Researcher: How does the starting design, an 83-residue minibinder, sit on the Sigma 54 modulation protein of Myxococcus xanthus?

Target sequence: MNRALQITYRGMETSEALSEHIRDHAGKLEQFYDGIVGCHVVVEEPHRHKQHGRHFHVRVDVSVPGRNIVASRDPQARTGHEDAYQAVTEAFDAARRQLQHYADALNTHHG

Starting design: SRRMLLLEIFSLLNQLMVAVKDKDSELFYYLASLYSAFDDVYEDPEAKVDKEAIIRRLEAEKNKAEGTEREIFQRLIDVVKAL

This is the structural model for those sequences.
């Protein structure tokens, strides 16, 4: 796994099982895009108390030469029975797509 | 070309998301949802976005922004209009 991976939990307790899930996804992302210098994942459960079930925000910050990429799951994609594992998966899918778009833009920019 | 406009939209959205990620959570997630909406358009030529609603929100955010962020918002508005 990438030794530059950082995981931050905000407004919730840490979870080794969730951290393992994040490390697995970070490894897959590194296989997808060569050149990742750093990866920082923020998992949070915002608390301004509403009694609507659990709500997780996952943000994936990826550093590559020339650019920082920040990706997040779409907050509107889930309601109710959301779990943090799925939120992590979706955030990493978004990060992968952003890296893909960045690579596409570099090819187009060459003229 | 439509693909080039969308790639520029993604780049501008990414720059704004990085700029606001730690200071305006609501705006950050709006921009993330906008990114997803344009990604749907990138993948499917039949997919559509509500350009009028998007431009209205971006104008409002531009008017609150200063300096480089204001310029990036304006450029994003221009590219969305051209799409």
């Amino acid at each position: 796994m990438n030794r530059a991976l950082q995981i931050t939990y905000r407004g919730m307790e840490t979870s080794e099982a969730l951290s393992e899930h994040i490390r697995d996804h970070a490894g897959k992302l590194e296989q997808f895009y060569d050149g990742i210098v750093g990866c920082h994942v923020v998992v949070e459960e915002p608390h301004r108390h509403k009694q609507h079930g659990r709500h997780f925000h996952v943000r994936v910050d990826v550093s590559v030469p020339g650019r920082n990429i920040v990706a997040s799951r779409d907050p509107q994609a889930r309601t109710g029975h959301e779990d943090a594992y799925q939120a992590v998966t979706e955030a990493f899918d978004a990060a992968r797509r952003q890296l893909q778009h960045y690579a596409d833009a570099l090819n187009t920019h060459h003229g | 070309s439509r693909r080039m406009l969308l790639l520029e939209i993604f780049s501008l959205l990414n720059q704004l998301m990085v700029a606001v990620k730690d200071k305006d959570s609501e705006l950050f997630y709006y921009l993330a949802s906008l990114y997803s909406a344009f990604d749907d358009v990138y993948e499917d030529p039949e997919a559509k976005v509500d350009k009028e609603a998007i431009i209205r929100r971006l104008e409002a955010e531009k008017n609150k922004a200063e300096g480089t962020e204001r310029e990036i918002f304006q450029r994003l508005i221009d590219v969305v209009k051209a799409l």

Modeller: All structures and binding effects here are computed, not measured. The binder's first two helices lie across a target helix and neighbouring strands. Binder Leu7, Phe10, Tyr35, Asp39 and Tyr42 surround target His101, while binder Asp39 and Glu43 form salt bridges with target Arg97. On the strands, binder Met17, Val18 and Phe28 cover target Val70, and binder Lys21 and Asp22 pair with target Asp61 and Arg59, respectively.

Researcher: What does Tyr30Phe do in the binder's second helix?

Modeller: It ranks better and becomes the baseline for further changes. Neither ring touches the target consistently. Binder Arg3 gains a hydrogen bond to target Thr108, but the contacts don't show why removing a distant hydroxyl would help.

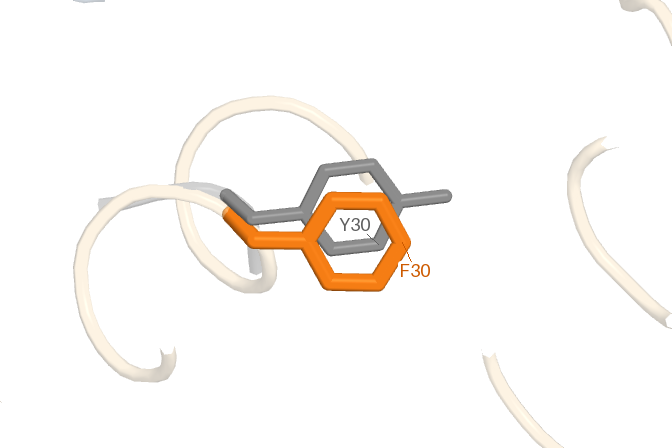
Tyr30Phe, with the old side chain gray and the new one orange; target residues, blue in close-ups, are too distant to appear. Each close-up shows one of several predicted models, with close polar atoms joined by dashes; the text counts only contacts that most of the models share.

Researcher: And Tyr29Leu with Glu61Asp?

Modeller: That mutant ranks far worse, with no reliable placement on the target. Binder Tyr29 rests against target His57 and hydrogen-bonds to it, a bond leucine cannot make. Binder Glu61, in the third helix, has no lasting contact, so losing the tyrosine is the likelier cause.

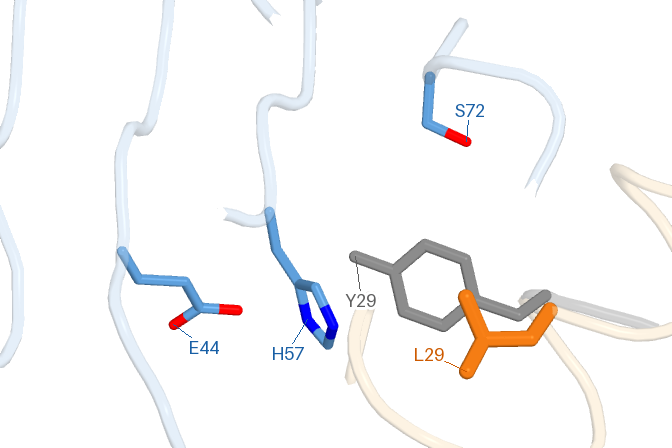
Tyr29Leu, overlaid on the earlier pose, near target Glu44, His57 and Ser72.

Researcher: What about Leu7Glu with Asp39Leu?

Modeller: Predicted binding is far worse, and the pose is uncertain. Binder Leu7 lies against target His101, Asp104 and Ala105, where glutamate could repel the aspartate. Leucine at binder position 39 can neither pair with target Arg97 nor hydrogen-bond to His101. Either change could be responsible.

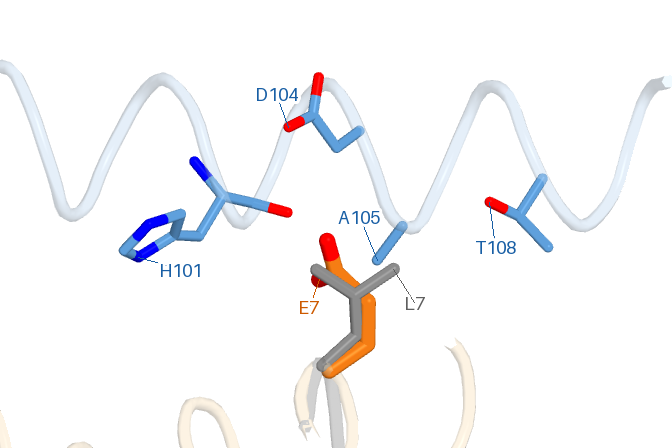
Leu7Glu, overlaid on the earlier pose, beside target His101, Asp104, Ala105 and Thr108.

Researcher: How do Asp39Asn and Glu43Asn fare together?

Modeller: They rank far worse, leaving no dependable pose. Amides can still hydrogen-bond, but cannot replace the acids' salt bridges to target Arg97. That suggests negative charge matters here, though position 43 also loses reach.

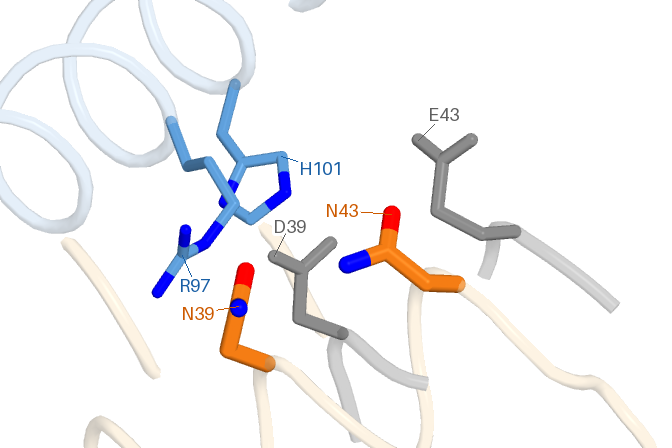
Asp39Asn and Glu43Asn with target Arg97 and His101.

Researcher: What happens with Ser11Asp, in the first helix?

Modeller: It ranks about the same, so the baseline stays. A hydrogen bond to target Arg67 becomes a salt bridge with some packing. Elsewhere, binder Met17 gains contact with target Val70, while binder Tyr29 loses its hydrogen bond to target His57. The gains and losses may cancel.

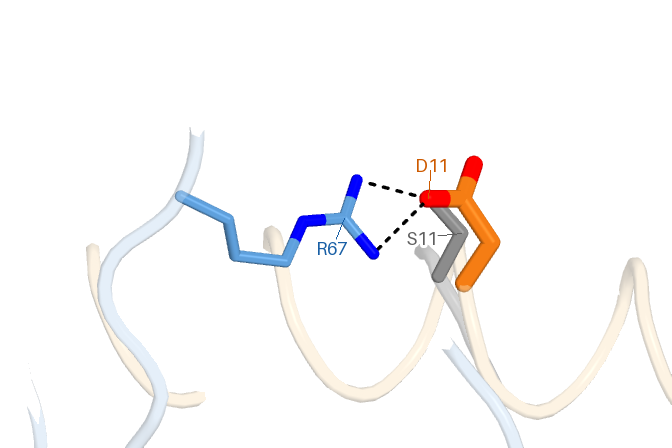
Ser11Asp beside target Arg67.

Researcher: What comes of Tyr35Arg with Glu43Gln, both in the second helix?

Modeller: By the model, this mutant is far less likely to bind, and its position is unresolved. Binder Tyr35 fits against target Gln98 and His101 and hydrogen-bonds to the histidine. Arginine would replace that ring with a positive charge near target Arg97, just as glutamine removes one of that residue's acidic partners. Both changes plausibly contribute.

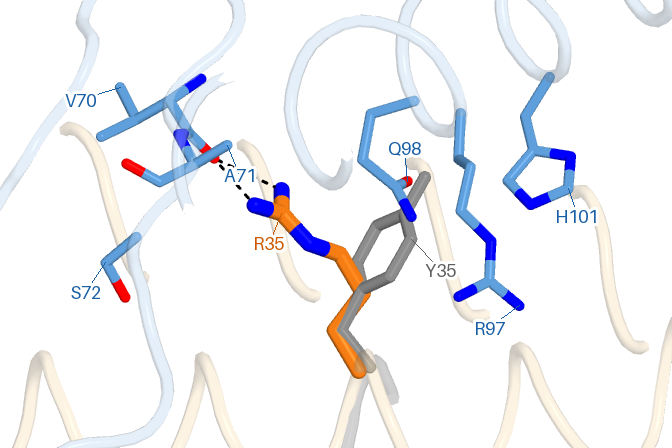
Tyr35Arg among target Val70, Ser72, Arg97, Gln98 and His101.

Researcher: And Val18Phe with Lys21Tyr, in the first helix?

Modeller: This pair is predicted to bind worse. Binder position 18 keeps target Val70 but trades Ile69 for Asn68. Binder Tyr21 also touches target Val70, but lacks lysine's salt bridge to target Asp61 and backbone hydrogen bond with Arg59. Binder Asn14 loses target Asn68 and Ile69, and binder Arg3 loses target Thr108. Aromatic bulk seems a poor substitute for these contacts.

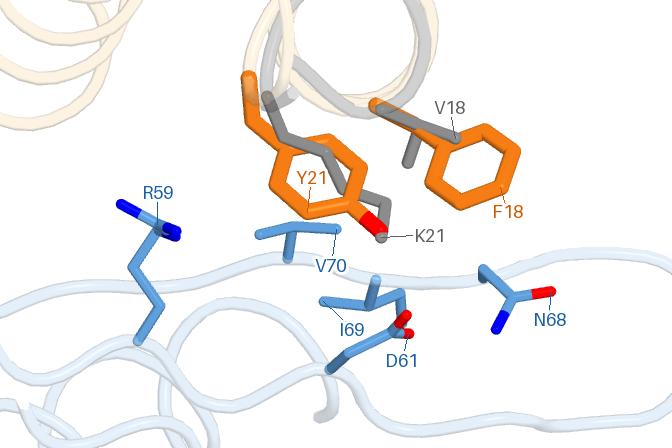
Val18Phe and Lys21Tyr with target Arg59, Asp61, Asn68, Ile69 and Val70.

Researcher: Where does Tyr29Ser with Tyr42Arg land?

Modeller: It ranks far worse than the baseline and cannot be placed with confidence. Serine is probably too short to reach target His57 as binder Tyr29 does. Further along the second helix, binder Tyr42 leans on target His101 and hydrogen-bonds to Asp104. Arginine could in principle pair with that aspartate, but nothing suggests it makes up for losing both rings.

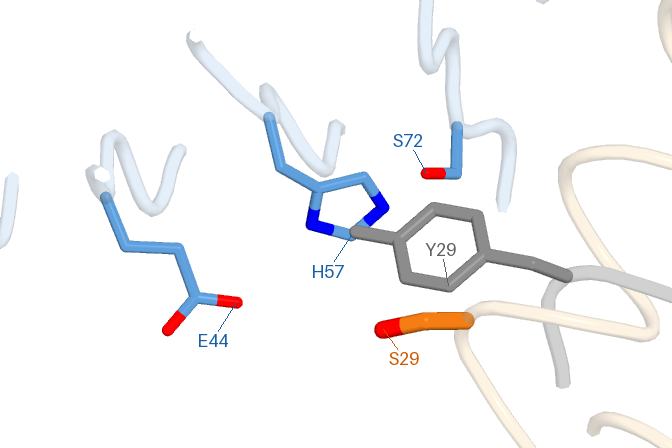
Tyr29Ser near target Glu44, His57 and Ser72.

Researcher: What about Glu52Ala, in the third helix?

Modeller: Predicted binding is essentially unchanged, and the change is not kept. Neither side chain has a persistent contact with the target, so this charge appears dispensable for the interface.

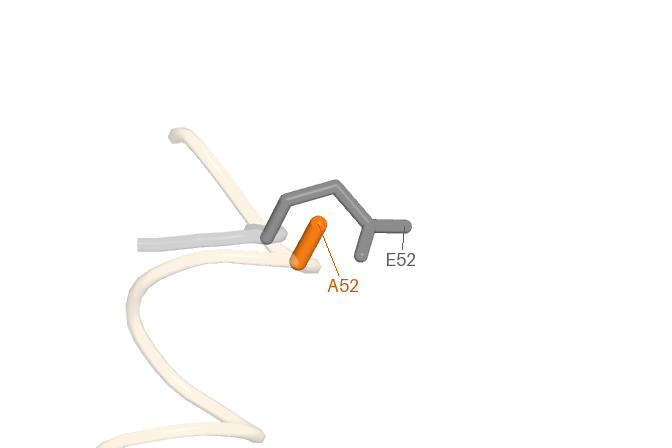
Glu52Ala, with no target residue near enough to show.

Researcher: How does Asn14Trp with Lys21Asp compare?

Modeller: The mutant is predicted to bind far worse, without a trustworthy pose. Binder Asn14 sits against target Arg67 and Ile69 and hydrogen-bonds to the backbone of Asn68, a close fit that tryptophan may crowd. Aspartate at binder position 21 would face target Asp61, probably turning attraction into repulsion. The two effects cannot be separated here.

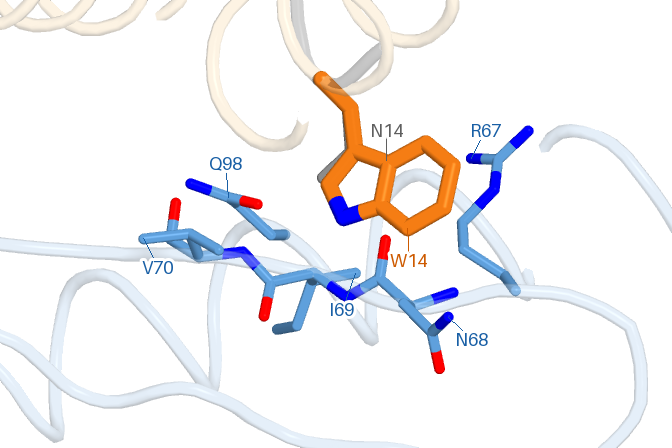
Asn14Trp, overlaid on the earlier pose, among target Arg67, Asn68, Ile69, Val70 and Gln98.

Researcher: And Asp22Tyr with Ser36Arg?

Modeller: Together they rank far worse. Binder Asp22, in the loop after the first helix, gives up its salt bridge to target Arg59, and the tyrosine only grazes target His40. Binder position 36 has no regular target contact before or after. Binder Asn14 gains a hydrogen bond to the backbone of target Val70, binder Val18 shifts from target Ile69 to Asn68, and the charge of binder Lys21 no longer lies close to target Arg59. The lost salt bridge is the most visible cost, though the added arginine may also matter.

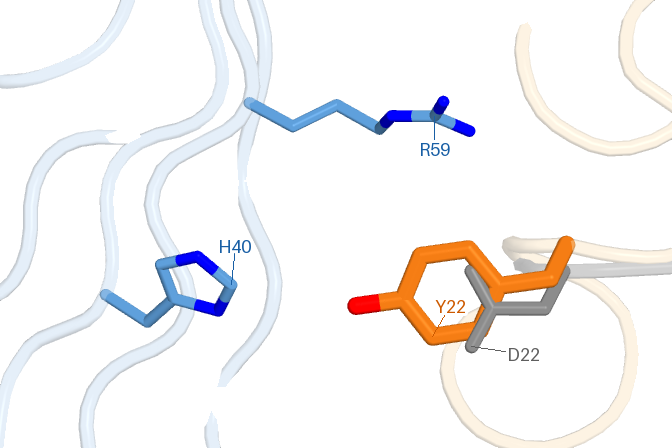
Asp22Tyr with target His40 and Arg59.

Researcher: What does Glu69Ile do in the binder's fourth helix?

Modeller: It ranks level with the baseline, which stays in place. Neither residue engages the target steadily, which may be why swapping a charge for a hydrophobic side chain makes little difference.

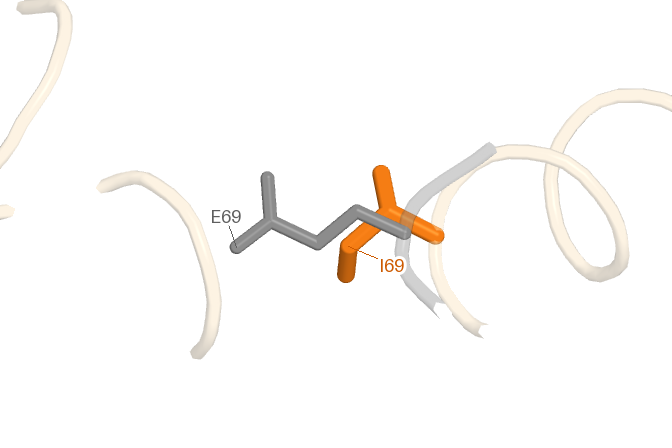
Glu69Ile, with the target too far away to be drawn.

Researcher: And Tyr42Leu on its own?

Modeller: Binding becomes far less likely by the model, and no clear pose emerges. Leucine is hydrophobic, but offers neither a flat ring for target His101 nor a hydroxyl for target Asp104. This single change points to binder Tyr42 as important, without showing whether its ring or its hydroxyl matters more.

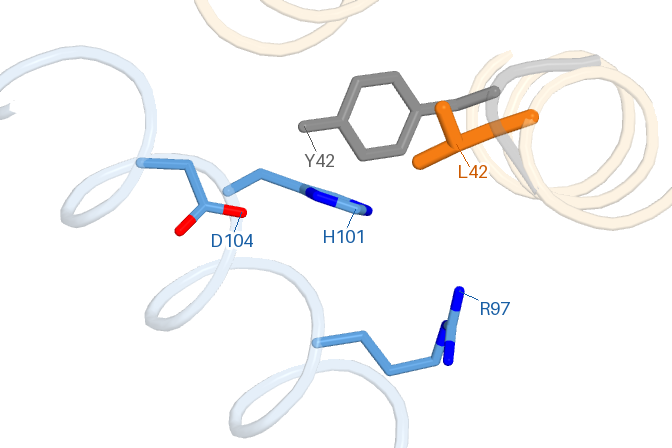
Tyr42Leu beside target Arg97, His101 and Asp104.

Researcher: What follows from Phe10Leu with Lys21His?

Modeller: That mutant ranks far worse, and its placement is doubtful. Binder Phe10 presses on target His101, which the smaller leucine may cover less well. Histidine is shorter than lysine and mostly neutral, so it is unlikely to keep the salt bridge to target Asp61. Every mutant replacing binder Lys21 so far ranks worse, although each carries a second change.

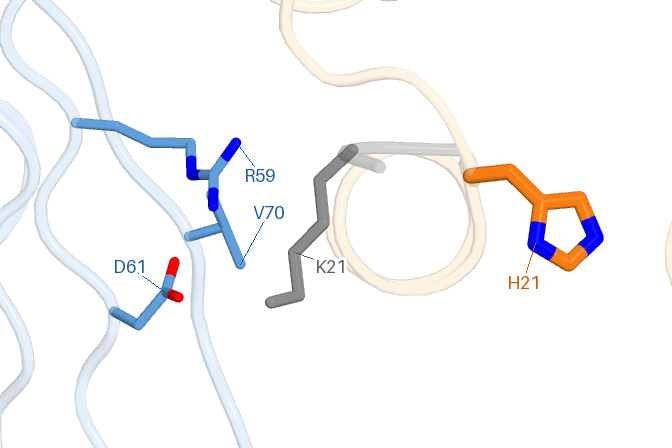
Lys21His, overlaid on the earlier pose, near target Arg59, Asp61 and Val70.

Researcher: How about Leu34Ala with Val79Thr, in the second and fourth helices?

Modeller: This pair is predicted to bind far better and joins Tyr30Phe in the new baseline. Neither position has a sustained target contact, before or after. Binder Met17 regains its starting contact with target Val70, but that also happens with Ser11Asp without any net benefit. Altered packing within the binder might help its helices settle, but the contacts don't explain the gain or say which change produces it.

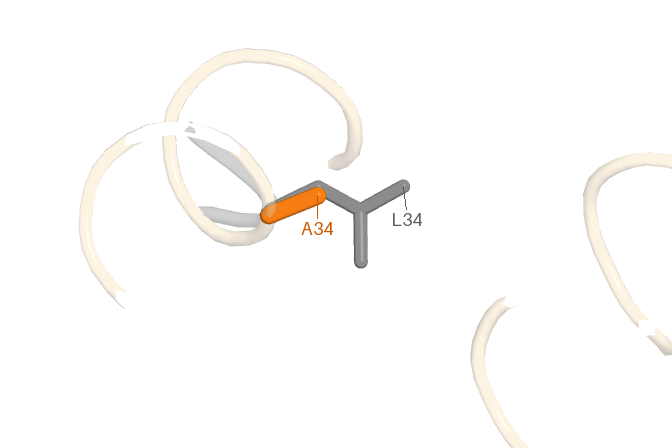
Leu34Ala, with no target residue close enough to appear.

Researcher: And Ala32Ser with Glu43Gln?

Modeller: They rank worse than the new baseline. Binder position 32 just brushes target Ser72 either way. Binder Gln43 loses glutamate's packing and salt bridge with target Arg97 and only skims His101. That again suggests an acid suits position 43, though the serine's effect is not isolated.

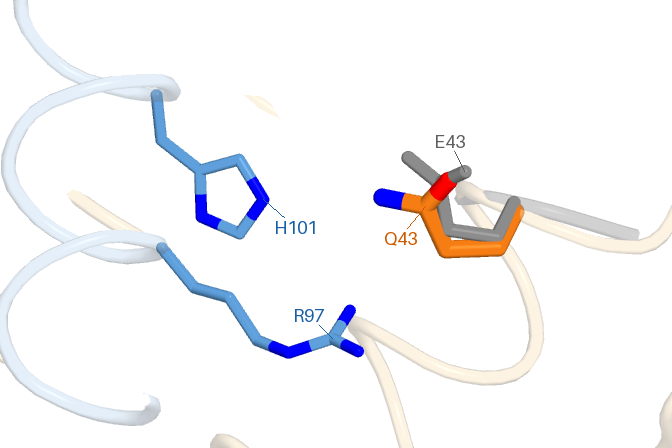
Glu43Gln with target Arg97 and His101.

Researcher: Which design ranks best overall?

Modeller: The one carrying Tyr30Phe, Leu34Ala and Val79Thr. It ranks far better than the start and has a confidently predicted interface, although none of its three changes touches the target consistently.

Final design: SRRMLLLEIFSLLNQLMVAVKDKDSELFYFLASAYSAFDDVYEDPEAKVDKEAIIRRLEAEKNKAEGTEREIFQRLIDTVKAL

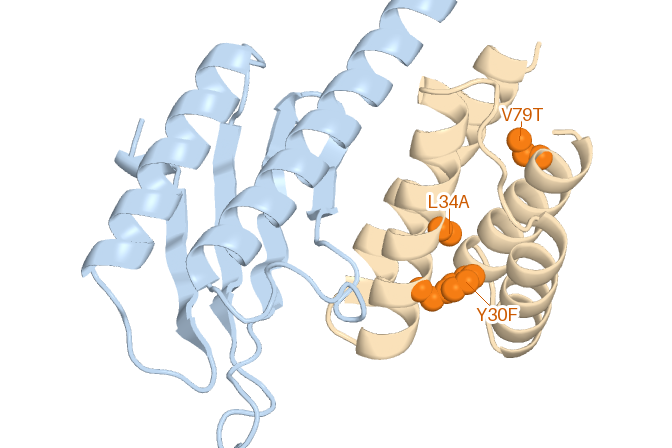
The final complex, with the target pale blue, the binder pale orange and the side chains changed from the start as orange spheres.

Researcher: So what does this target want from a binder?

Modeller: The predictions favor hydrophobic and aromatic side chains around target His101, supplied by binder Leu7, Phe10, Tyr35 and Tyr42, with both tyrosines adding hydrogen bonds. They also favor complementary charges: acids at binder positions 39 and 43 for target Arg97, an acid at 22 for target Arg59, and lysine at 21 for target Asp61. Along the strands, the preferred design keeps binder Tyr29 against target His57, the small, polar binder Asn14 at the target backbone, and hydrophobic binder Met17, Val18 and Phe28 over target Val70. The evidence is most direct for binder Tyr42, since the rest comes from paired changes or contacts alone.

The model argues against neutralizing those charges, removing the contacting rings, putting acids opposite target Asp61 or Asp104, or adding bulk at binder positions 14 and 18. Its gains come from keeping the contacting side chains and adjusting the binder away from the interface.